User: The target is a DUF281 domain-containing protein from Rhabditida, possibly a single domain of it. Its sequence: MLHTRTTVTIVLALLQLLDLPRYVEAQYSDFGATTKYCYSCMSEDFLLHWPYLDEVYYRPINFTDHCFKIPARANIGMMPCSHSMCVTVIEPRILAGQHIGNNIIRGCFSGVFKHGATPRTATQNVLDTSCMRMPAHKLLPPRLAGRSSNRTVELCWCVGQLCNDYPSVAINRR
The binder is a 64-residue minibinder. Its starting sequence: SDELLDKFREKYSFFEEIIVLTIVDKFKKSGLSKEELKEFMKEYFEKTGLDADDDFLDFLASAS

Predicted structure:
């Protein structure tokens, strides 16, 4: 009786251990094949002006100046991005004609911009971060696009898991 | 005009341009006068640390 229970317990434990590599392999396969994520954040200036920016942008997971340089092991937030690319947008802040710092956005392109489409050129550079310029009016709702300047916006694209922690920039002066 | 916007793009980023365009769009339905809209934008920019360039604000207030 006692030896039989002990033997059954050992056999059940060994069967669980024999299945572990198969289970782990299946979990890692499913985990690696399921969902790509991007960091999701905006610098704090976006929160201050959010009532007027909401027409153009989806709300990020976090408004934080940690968005300029993603801290190791900090949980700043992430969003799923299986069918789009991760993006980083760095925009200068200008005051009285002077460059006084930057603002930054990180996220999934389709989860950051309410308007616009991923350029085909960006999808061709899946292994490395690639920066390119888009016409600013393509990132605006149509009713605002006709009034937009003839500027471009630089977007840095990548495809890998949580790949949009690059580029990093200096934190805005306060 | 496009030329005026290009002239001011050195003073404003896309960030500020969105804010101004959106304010103008939201307030044109309010019945506020051009002068009232300009004063609102000027006060908002001063309180939030944006550059309240008078010629640019005049242009945007008149353009809706």
């Amino acid at each position: 009786m006692l030896h039989t229970r002990t033997t059954v317990t050992i056999v059940l434990a060994l069967l669980q251990l024999l299945d572990l590599p198969r289970y782990v392999e299946a979990q890692y396969s499913d985990f690696g094949a399921t969902t790509k994520y991007c960091y999701s954040c905006m610098s704090e200036d976006f929160l201050l002006h959010w009532p007027y920016l909401d027409e153009v942008y989806y709300r990020p997971i976090n408004f934080t100046d940690h968005c300029f340089k993603i801290p190791a092991r900090a949980n700043i937030g992430m969003m799923p991005c299986s069918h789009s690319m991760c993006v980083t947008v760095i925009e200068p802040r200008i005051l009285a004609g002077q460059h006084i710092g930057n603002n930054i956005i990180r996220g999934c392109f389709s989860g950051v911009f309410k308007h616009g489409a991923t350029p085909r050129t960006a999808t061709q550079n899946v292994l490395d971060t690639s920066c390119m310029r888009m016409p600013a009016h393509k990132l605006l709702p149509p009713r605002l696009a006709g009034r937009s300047s003839n500027r471009t916006v630089e977007l840095c694209w990548c495809v890998g898991q949580l790949c949009n922690d690059y580029p990093s920039v200096a934190i805005n002066r306060r | 005009s496009d030329e005026l916007l290009d002239k001011f793009r050195e003073k404003y980023s896309f960030f500020e341009e969105i804010i101004v365009l959106t304010i103008v769009d939201k307030f044109k339905k309010s019945g506020l006068s051009k002068e009232e809209l300009k004063e609102f934008m000027k006060e908002y920019f001063e309180k939030t640390g944006l550059d309240a360039d008078d010629d640019f604000l005049d242009f945007l207030a008149s353009a809706s």
What does the site look like, and how does the starting design sit on it?

Model: The site joins a greasy patch (Phe46, Tyr52, Leu53, Val56, Leu140) to a basic edge (Arg143, Arg147, Arg151), with a loop at Ser148 to Arg151 and a strand around Glu91 to Leu95. The binder's first helix does most of the work. Phe15, Ile18 and Ile19 cover the greasy patch, while Glu17 and Asp25 face target arginines. Structures and outcomes here, whether gains, losses or ties, are all computed estimates, not measurements.

User: I'm tempted to drop E10Q/Y12W from the panel. Would that mean missing a better binder?

Model: No, it is predicted to bind about the same, so the starting design remains the current lead. Residue 10, in the binder's loop, only grazes target Ile94 before and after. Tyr12 hydrogen-bonds to target Arg151 through its backbone, and Trp12 does too. That probably explains the tolerance: the side chain isn't making the bond.

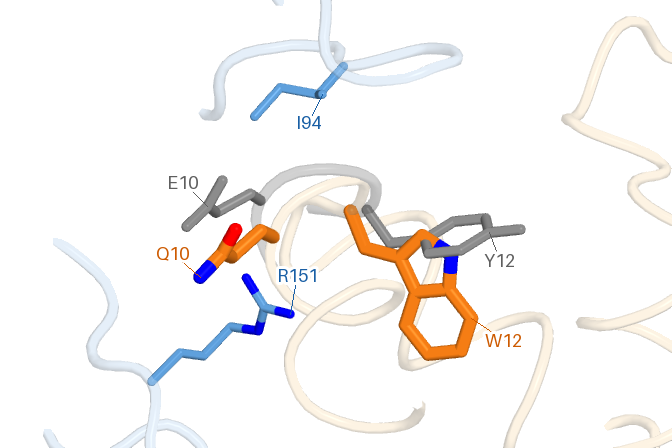
Y12W and E10Q beside target Ile94 and Arg151, with the old side chains gray, the new ones orange and the target's residues blue. Dashes in these pictures mark polar contacts in a single prediction; only those that persist from model to model count as bonds in the text.

User: Could K11Y/E16D boost the binder's affinity for the target?

Model: No, predicted binding gets worse, and the lead stays. On paper the new contacts look good. Lys11 merely brushes Ile94, whereas Tyr11 pairs backbone to backbone with target Ala96 and packs against it. Asp16 forms a salt bridge with target Arg93, which Glu16 only grazes. Binder Asp51 loses its hydrogen bond to Ala96's backbone, but that alone hardly accounts for the decline.

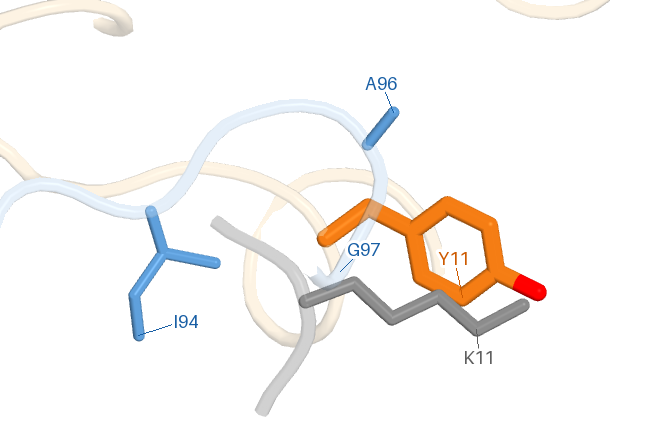
K11Y near target Ile94, Ala96 and Gly97.

User: If I introduce E16Y/F59H, does binding go down?

Model: Yes, it drops sharply in the predictions, so nothing is carried forward. Glu16 lies on the first helix, lightly touching target Arg93 and Ile94; Phe59, on the third helix, has no steady contact with the target. The model finds no placement of this variant it can trust, so there are no new contacts to interpret. One possible factor is that Tyr16 gives up a negative charge near Arg93.

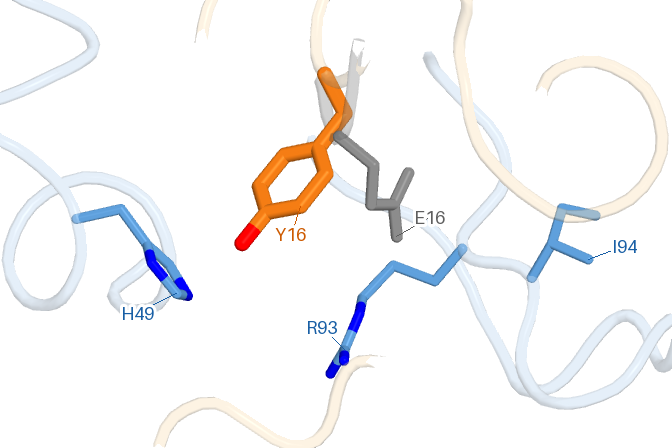
E16Y laid onto the earlier design's pose, with target His49, Arg93 and Ile94.

User: Claim: the F15Y/F40I variant and the current lead bind the target about equally. True or false?

Model: False; the variant is predicted to bind far worse. Phe15 packs on target Asp45, Phe46, His49 and Leu53, and its backbone bonds to Glu91. Tyr15 keeps Phe46 and Leu53 and gains a side-chain hydrogen bond to Asp45's backbone, but loses the other contacts. Binder Tyr44 also loses its hydrogen bond to His49. A polar hydroxyl may suit this greasy spot poorly, though F40I, which gives up a light touch on Tyr52, could share the blame.

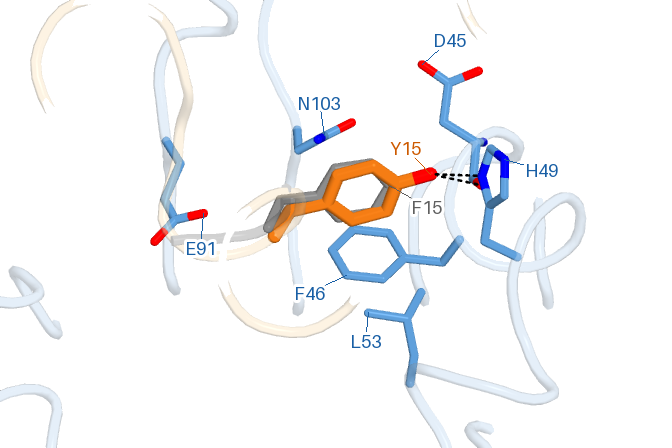
F15Y among target Asp45, Phe46, His49, Leu53, Glu91 and Asn103.

User: I'm tempted to drop K11Y/T48M. Would I be missing a better binder?

Model: No, drop it; predicted binding falls steeply. Thr48, on the second helix, packs on target Leu48 and His49 in the lead. The variant has no dependable modelled pose, so what Met48 or Tyr11 would touch is unknown, and the contacts can't say which change does the harm.

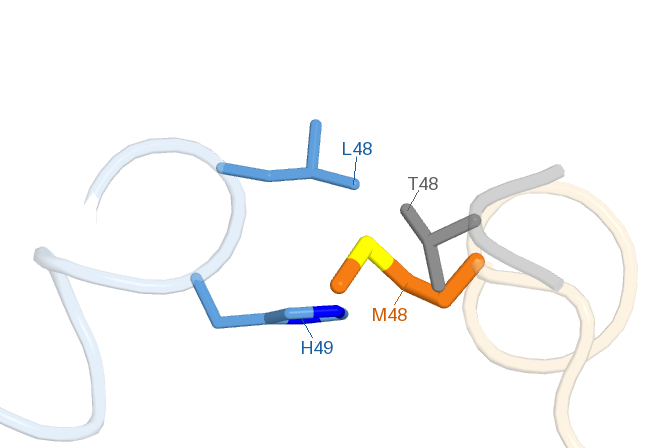
T48M laid onto the earlier design's pose, with target Leu48 and His49.

User: Could E17R/I23V strengthen binding?

Model: No, it is predicted to weaken binding greatly, and the lead is unchanged. Glu17 is a busy residue: it forms a salt bridge with target Arg151, hydrogen-bonds to Ser149 and packs on Ser148 and Ser149. Arg17 puts a positive charge beside a basic edge, so repulsion is a reasonable suspect. The pose is unreliable, however, and I23V, at a residue that packs on Tyr52, changes too.

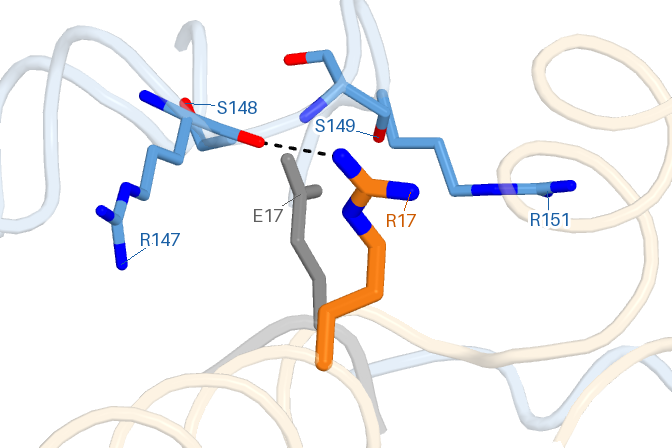
E17R near target Arg147, Ser148, Ser149 and Arg151.

User: If I introduce I23Y/L50Q, does binding drop?

Model: Yes, by a large margin in the predictions. Tyr23 still packs on target Tyr52, as Ile23 does. Leu50, in a loop, packs on His49, but Gln50 leaves it and only skims Leu95 and Ala96. Binder Lys11 gains a backbone pairing with Gly97, while Leu5, Glu17 and Asp25 each lose a packing contact. Swapping a greasy side chain for a polar one at 50 may contribute, but the pair isn't separated.

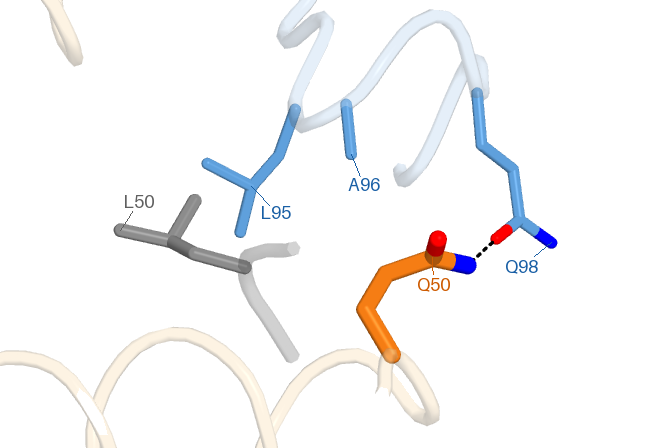
L50Q near target Leu95, Ala96 and Gln98, with the old binder laid onto the new pose.

User: Claim: E17Q/F59Y binds about as well as the current lead. True or false?

Model: True, about equally, as far as the predictions go, so the lead stays put. Gln17 loses the salt bridge with Arg151 but keeps its hydrogen bonds to Ser149. Binder Arg9 picks up hydrogen bonds to the backbones of Gly146 and Ser148, which may help compensate. Residue 59 has no steady contact with the target either way. A neutral, polar side chain seems acceptable at 17.

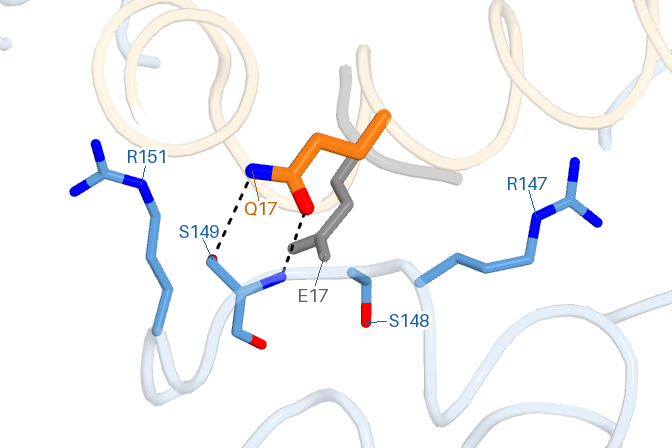
E17Q near target Arg147, Ser148, Ser149 and Arg151.

User: I'm tempted to drop F15M/T22V. Would that lose a better binder?

Model: Yes, keep it; it is predicted to bind better and becomes the current lead, carrying both changes forward. Met15 still packs on Phe46, His49 and Leu53, though it gives up Asp45 and the backbone bond to Glu91. Thr22 hydrogen-bonds to Tyr52's backbone; Val22 loses that bond but packs on Tyr52 and Glu55. Nonpolar side chains plausibly suit this patch, yet the contact list alone doesn't show why the pair wins, or which change matters more.

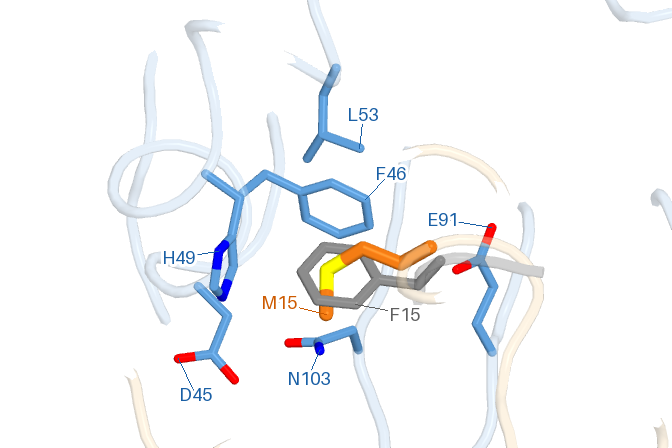
F15M among target Asp45, Phe46, His49, Leu53, Glu91 and Asn103.

User: Could S13F/V22L raise affinity further?

Model: No, predicted affinity falls severely, so Ser13 and Val22 stay. Ser13 lightly touches Pro92, Ile94 and Arg151, whereas Phe13 packs on Arg93, Ile94 and Ile100. Leu22 keeps Tyr52 and Glu55 and adds Leu144. Meanwhile binder Phe14 loses Val153, and Ile18 loses Val56 and Tyr57. The bulkier side chains may disturb their neighbours, and either could be responsible.

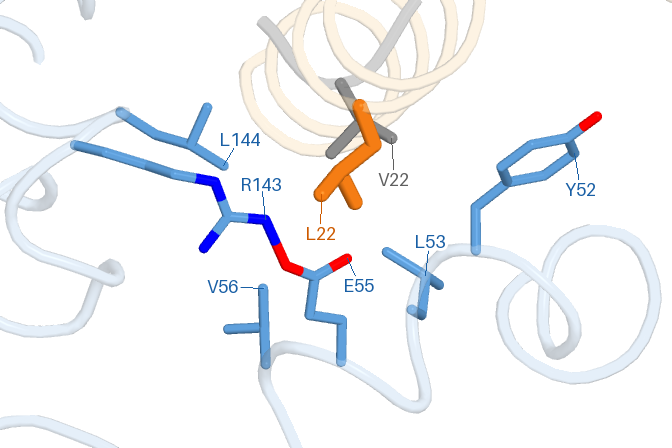
V22L among target Tyr52, Leu53, Glu55, Val56, Arg143 and Leu144.

User: If I introduce K29W/A63D, does binding go down?

Model: No, it holds steady in the predictions, and the lead is kept. Lys29 sits near target Arg143, like charge facing like charge. Trp29 removes that but finds no steady contact of its own. Ala63 only grazes Arg147, while Asp63 bonds to it through its backbone. Any relief from repulsion seems too small to shift the outcome.

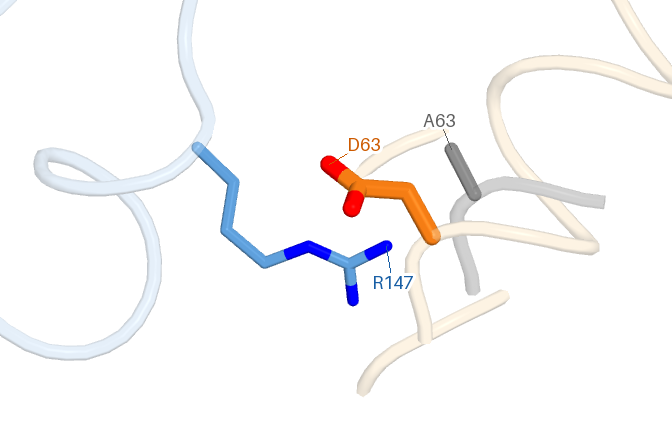
A63D beside target Arg147.

User: Claim: the D6H/K11L variant matches the current lead. True or false?

Model: False; it is predicted to bind far worse. Asp6 hydrogen-bonds to target Asn150 in the lead, and Lys11 lightly touches Ile94 and Gly97. No trustworthy placement emerges for the variant, so the fate of those contacts is unknown and neither change can be singled out.

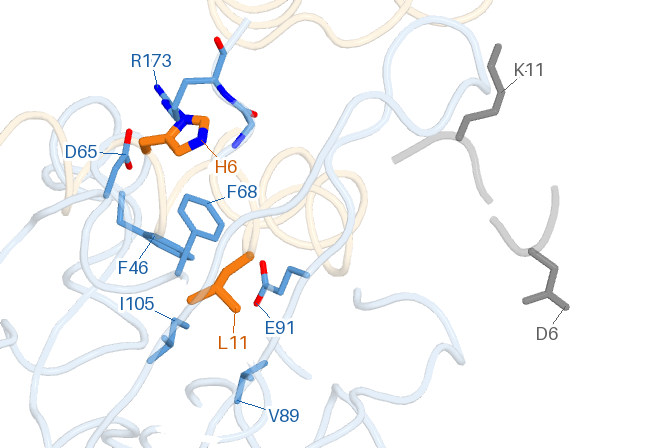
D6H and K11L laid onto the earlier design's pose, with target residues including Phe46, Asp65, Phe68 and Glu91.

User: I'm tempted to drop R9K/V24I. Would that be a mistake?

Model: Yes, keep it; predicted binding improves, and both changes join F15M and T22V in the new current lead. Lys9 retains the hydrogen bond to Asn150, the backbone bond to Arg151 and the packing there, and now packs on Asn150 too. Ile24 just grazes Arg147, like Val24. Nearby, binder Asp2 pairs its backbone with Ser148 and Asp6 packs on Ser149. The fuller loop contacts fit the gain, but don't reveal how the two changes share it.

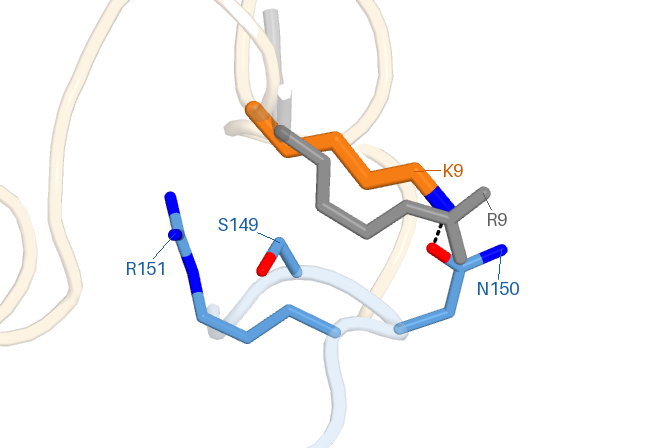
R9K near target Ser149, Asn150 and Arg151.

User: Could E10R/D51P help the binder hold the target?

Model: No, the variant is predicted to bind worse, so the lead survives. Arg10 only brushes Ile94, much as Glu10 does. Pro51 packs on Leu95, where Asp51 had light touches. Against that, the Asp2 pairing, Asp6's packing on Ser149 and Lys9's backbone bond to Arg151 all disappear. Those losses may outweigh one new greasy contact, whichever change causes them.

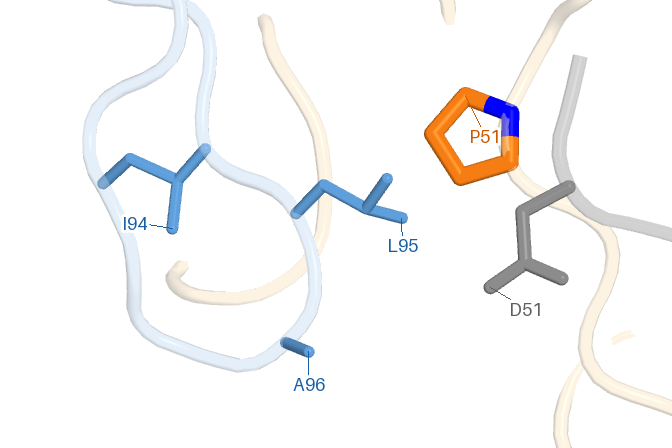
D51P near target Ile94, Leu95 and Ala96.

User: If I introduce Y12F/L50I, does binding fall?

Model: No, it is expected to stay level, and the lead doesn't change. Phe12 keeps the backbone bond to Arg151, and Ile50 still packs on His49, one greasy side chain replacing another. The Asp2 pairing and Asp6's contacts with Ser149 and Asn150's backbone vanish, while Phe8 gains a backbone bond to Arg151 and Leu5 packs on Arg147. These loop contacts seem able to trade places.

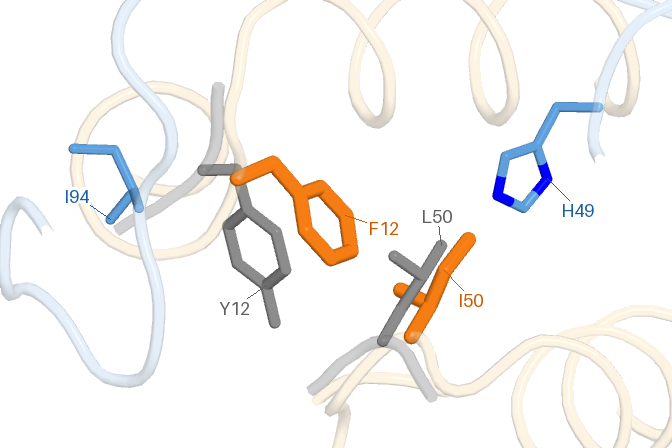
Y12F and L50I near target His49 and Ile94.

User: Claim: Y12F/S64A and the current lead bind about equally. True or false?

Model: True, about equally by prediction; the lead stands. Phe12 again keeps the backbone bond to Arg151 and also packs on that residue. Position 64 barely meets Arg147 as either serine or alanine. Losing the tyrosine's hydroxyl appears to cost little.

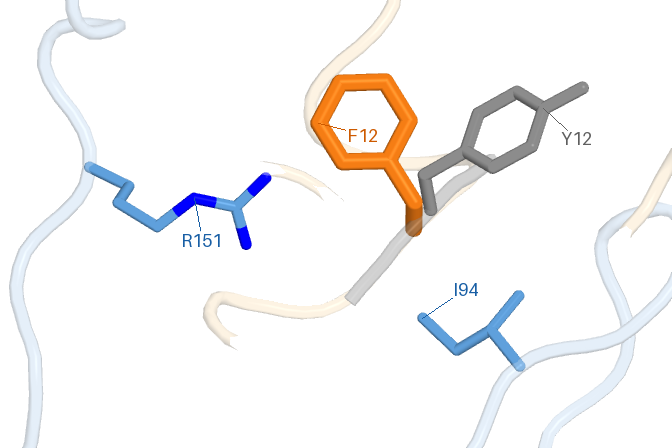
Y12F beside target Ile94 and Arg151.

User: I'm tempted to drop E10Q/E17A. Would I miss a better binder?

Model: No, drop it; predicted binding declines. Ala17 still packs on Ser149 but loses Glu17's hydrogen bonds there and its salt bridge with Arg151. Gln10 gains a backbone bond to Arg151, and Lys9 gains one to Ser149, without rescuing the variant. Alanine's lack of a polar group is the likelier cause, since E10Q was neutral alongside Y12W, though that was in the starting design.

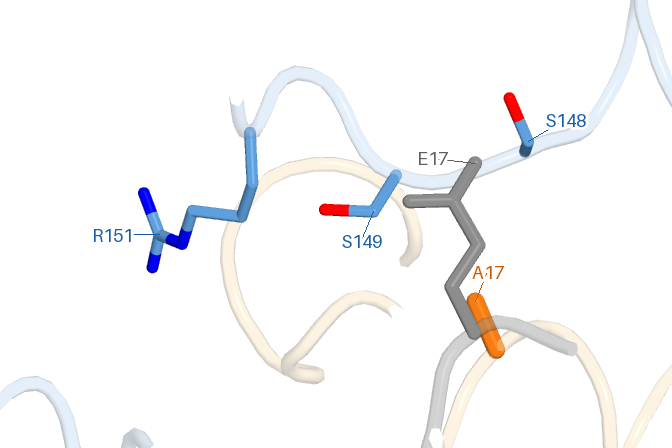
E17A near target Ser148, Ser149 and Arg151.

User: Which design is the overall best, then?

Model: The one carrying R9K, F15M, T22V and V24I, predicted to bind better than the start. Its sequence: SDELLDKFKEKYSFMEEIIVLVIIDKFKKSGLSKEELKEFMKEYFEKTGLDADDDFLDFLASAS

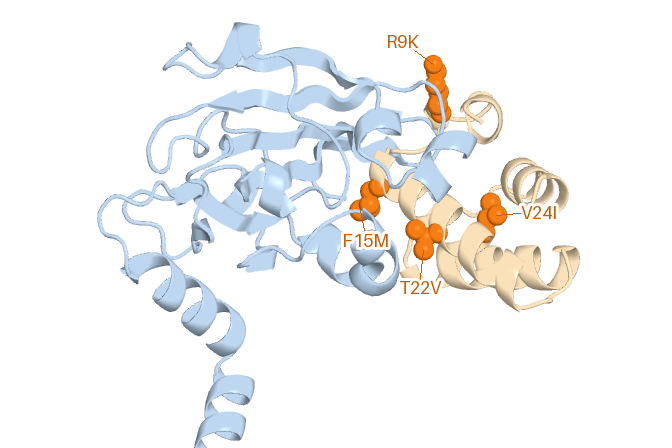
The whole final complex, target pale blue and binder pale orange, with the side chains that differ from the start as orange spheres.

User: So what does this target want from a binder?

Model: The predictions favor a greasy first helix. Ile18, Ile19 and Ile23 cover Tyr52, Leu53 and their neighbours. At 15, methionine appears in a winning pair and tyrosine in a badly losing one, so a nonpolar side chain looks safer. At 22, valine is in a winning pair and leucine in a losing one, which hints that extra bulk is risky.

Position 17 seems to need a side chain that can hydrogen-bond to Ser149. Glutamate and glutamine both hold up, alanine's variant declines and arginine's collapses, so the predictions favor avoiding positive charge beside the target's arginines. Asp25, salt-bridged to Arg143, fits the same picture but is untested. At 9, lysine keeps the contacts with Asn150 and Arg151, and its pair improves on arginine.

Position 12 tolerates tyrosine, tryptophan or phenylalanine, probably because its backbone makes the key bond. Position 50 accepts leucine or isoleucine to pack on His49, while glutamine sits in a losing pair. Be wary of replacing Lys11: all three variants that do so fare worse, though always with a second change. The same caution covers Glu16, and large side chains at Ser13. And don't judge by contacts gained alone, since several losing variants gain some.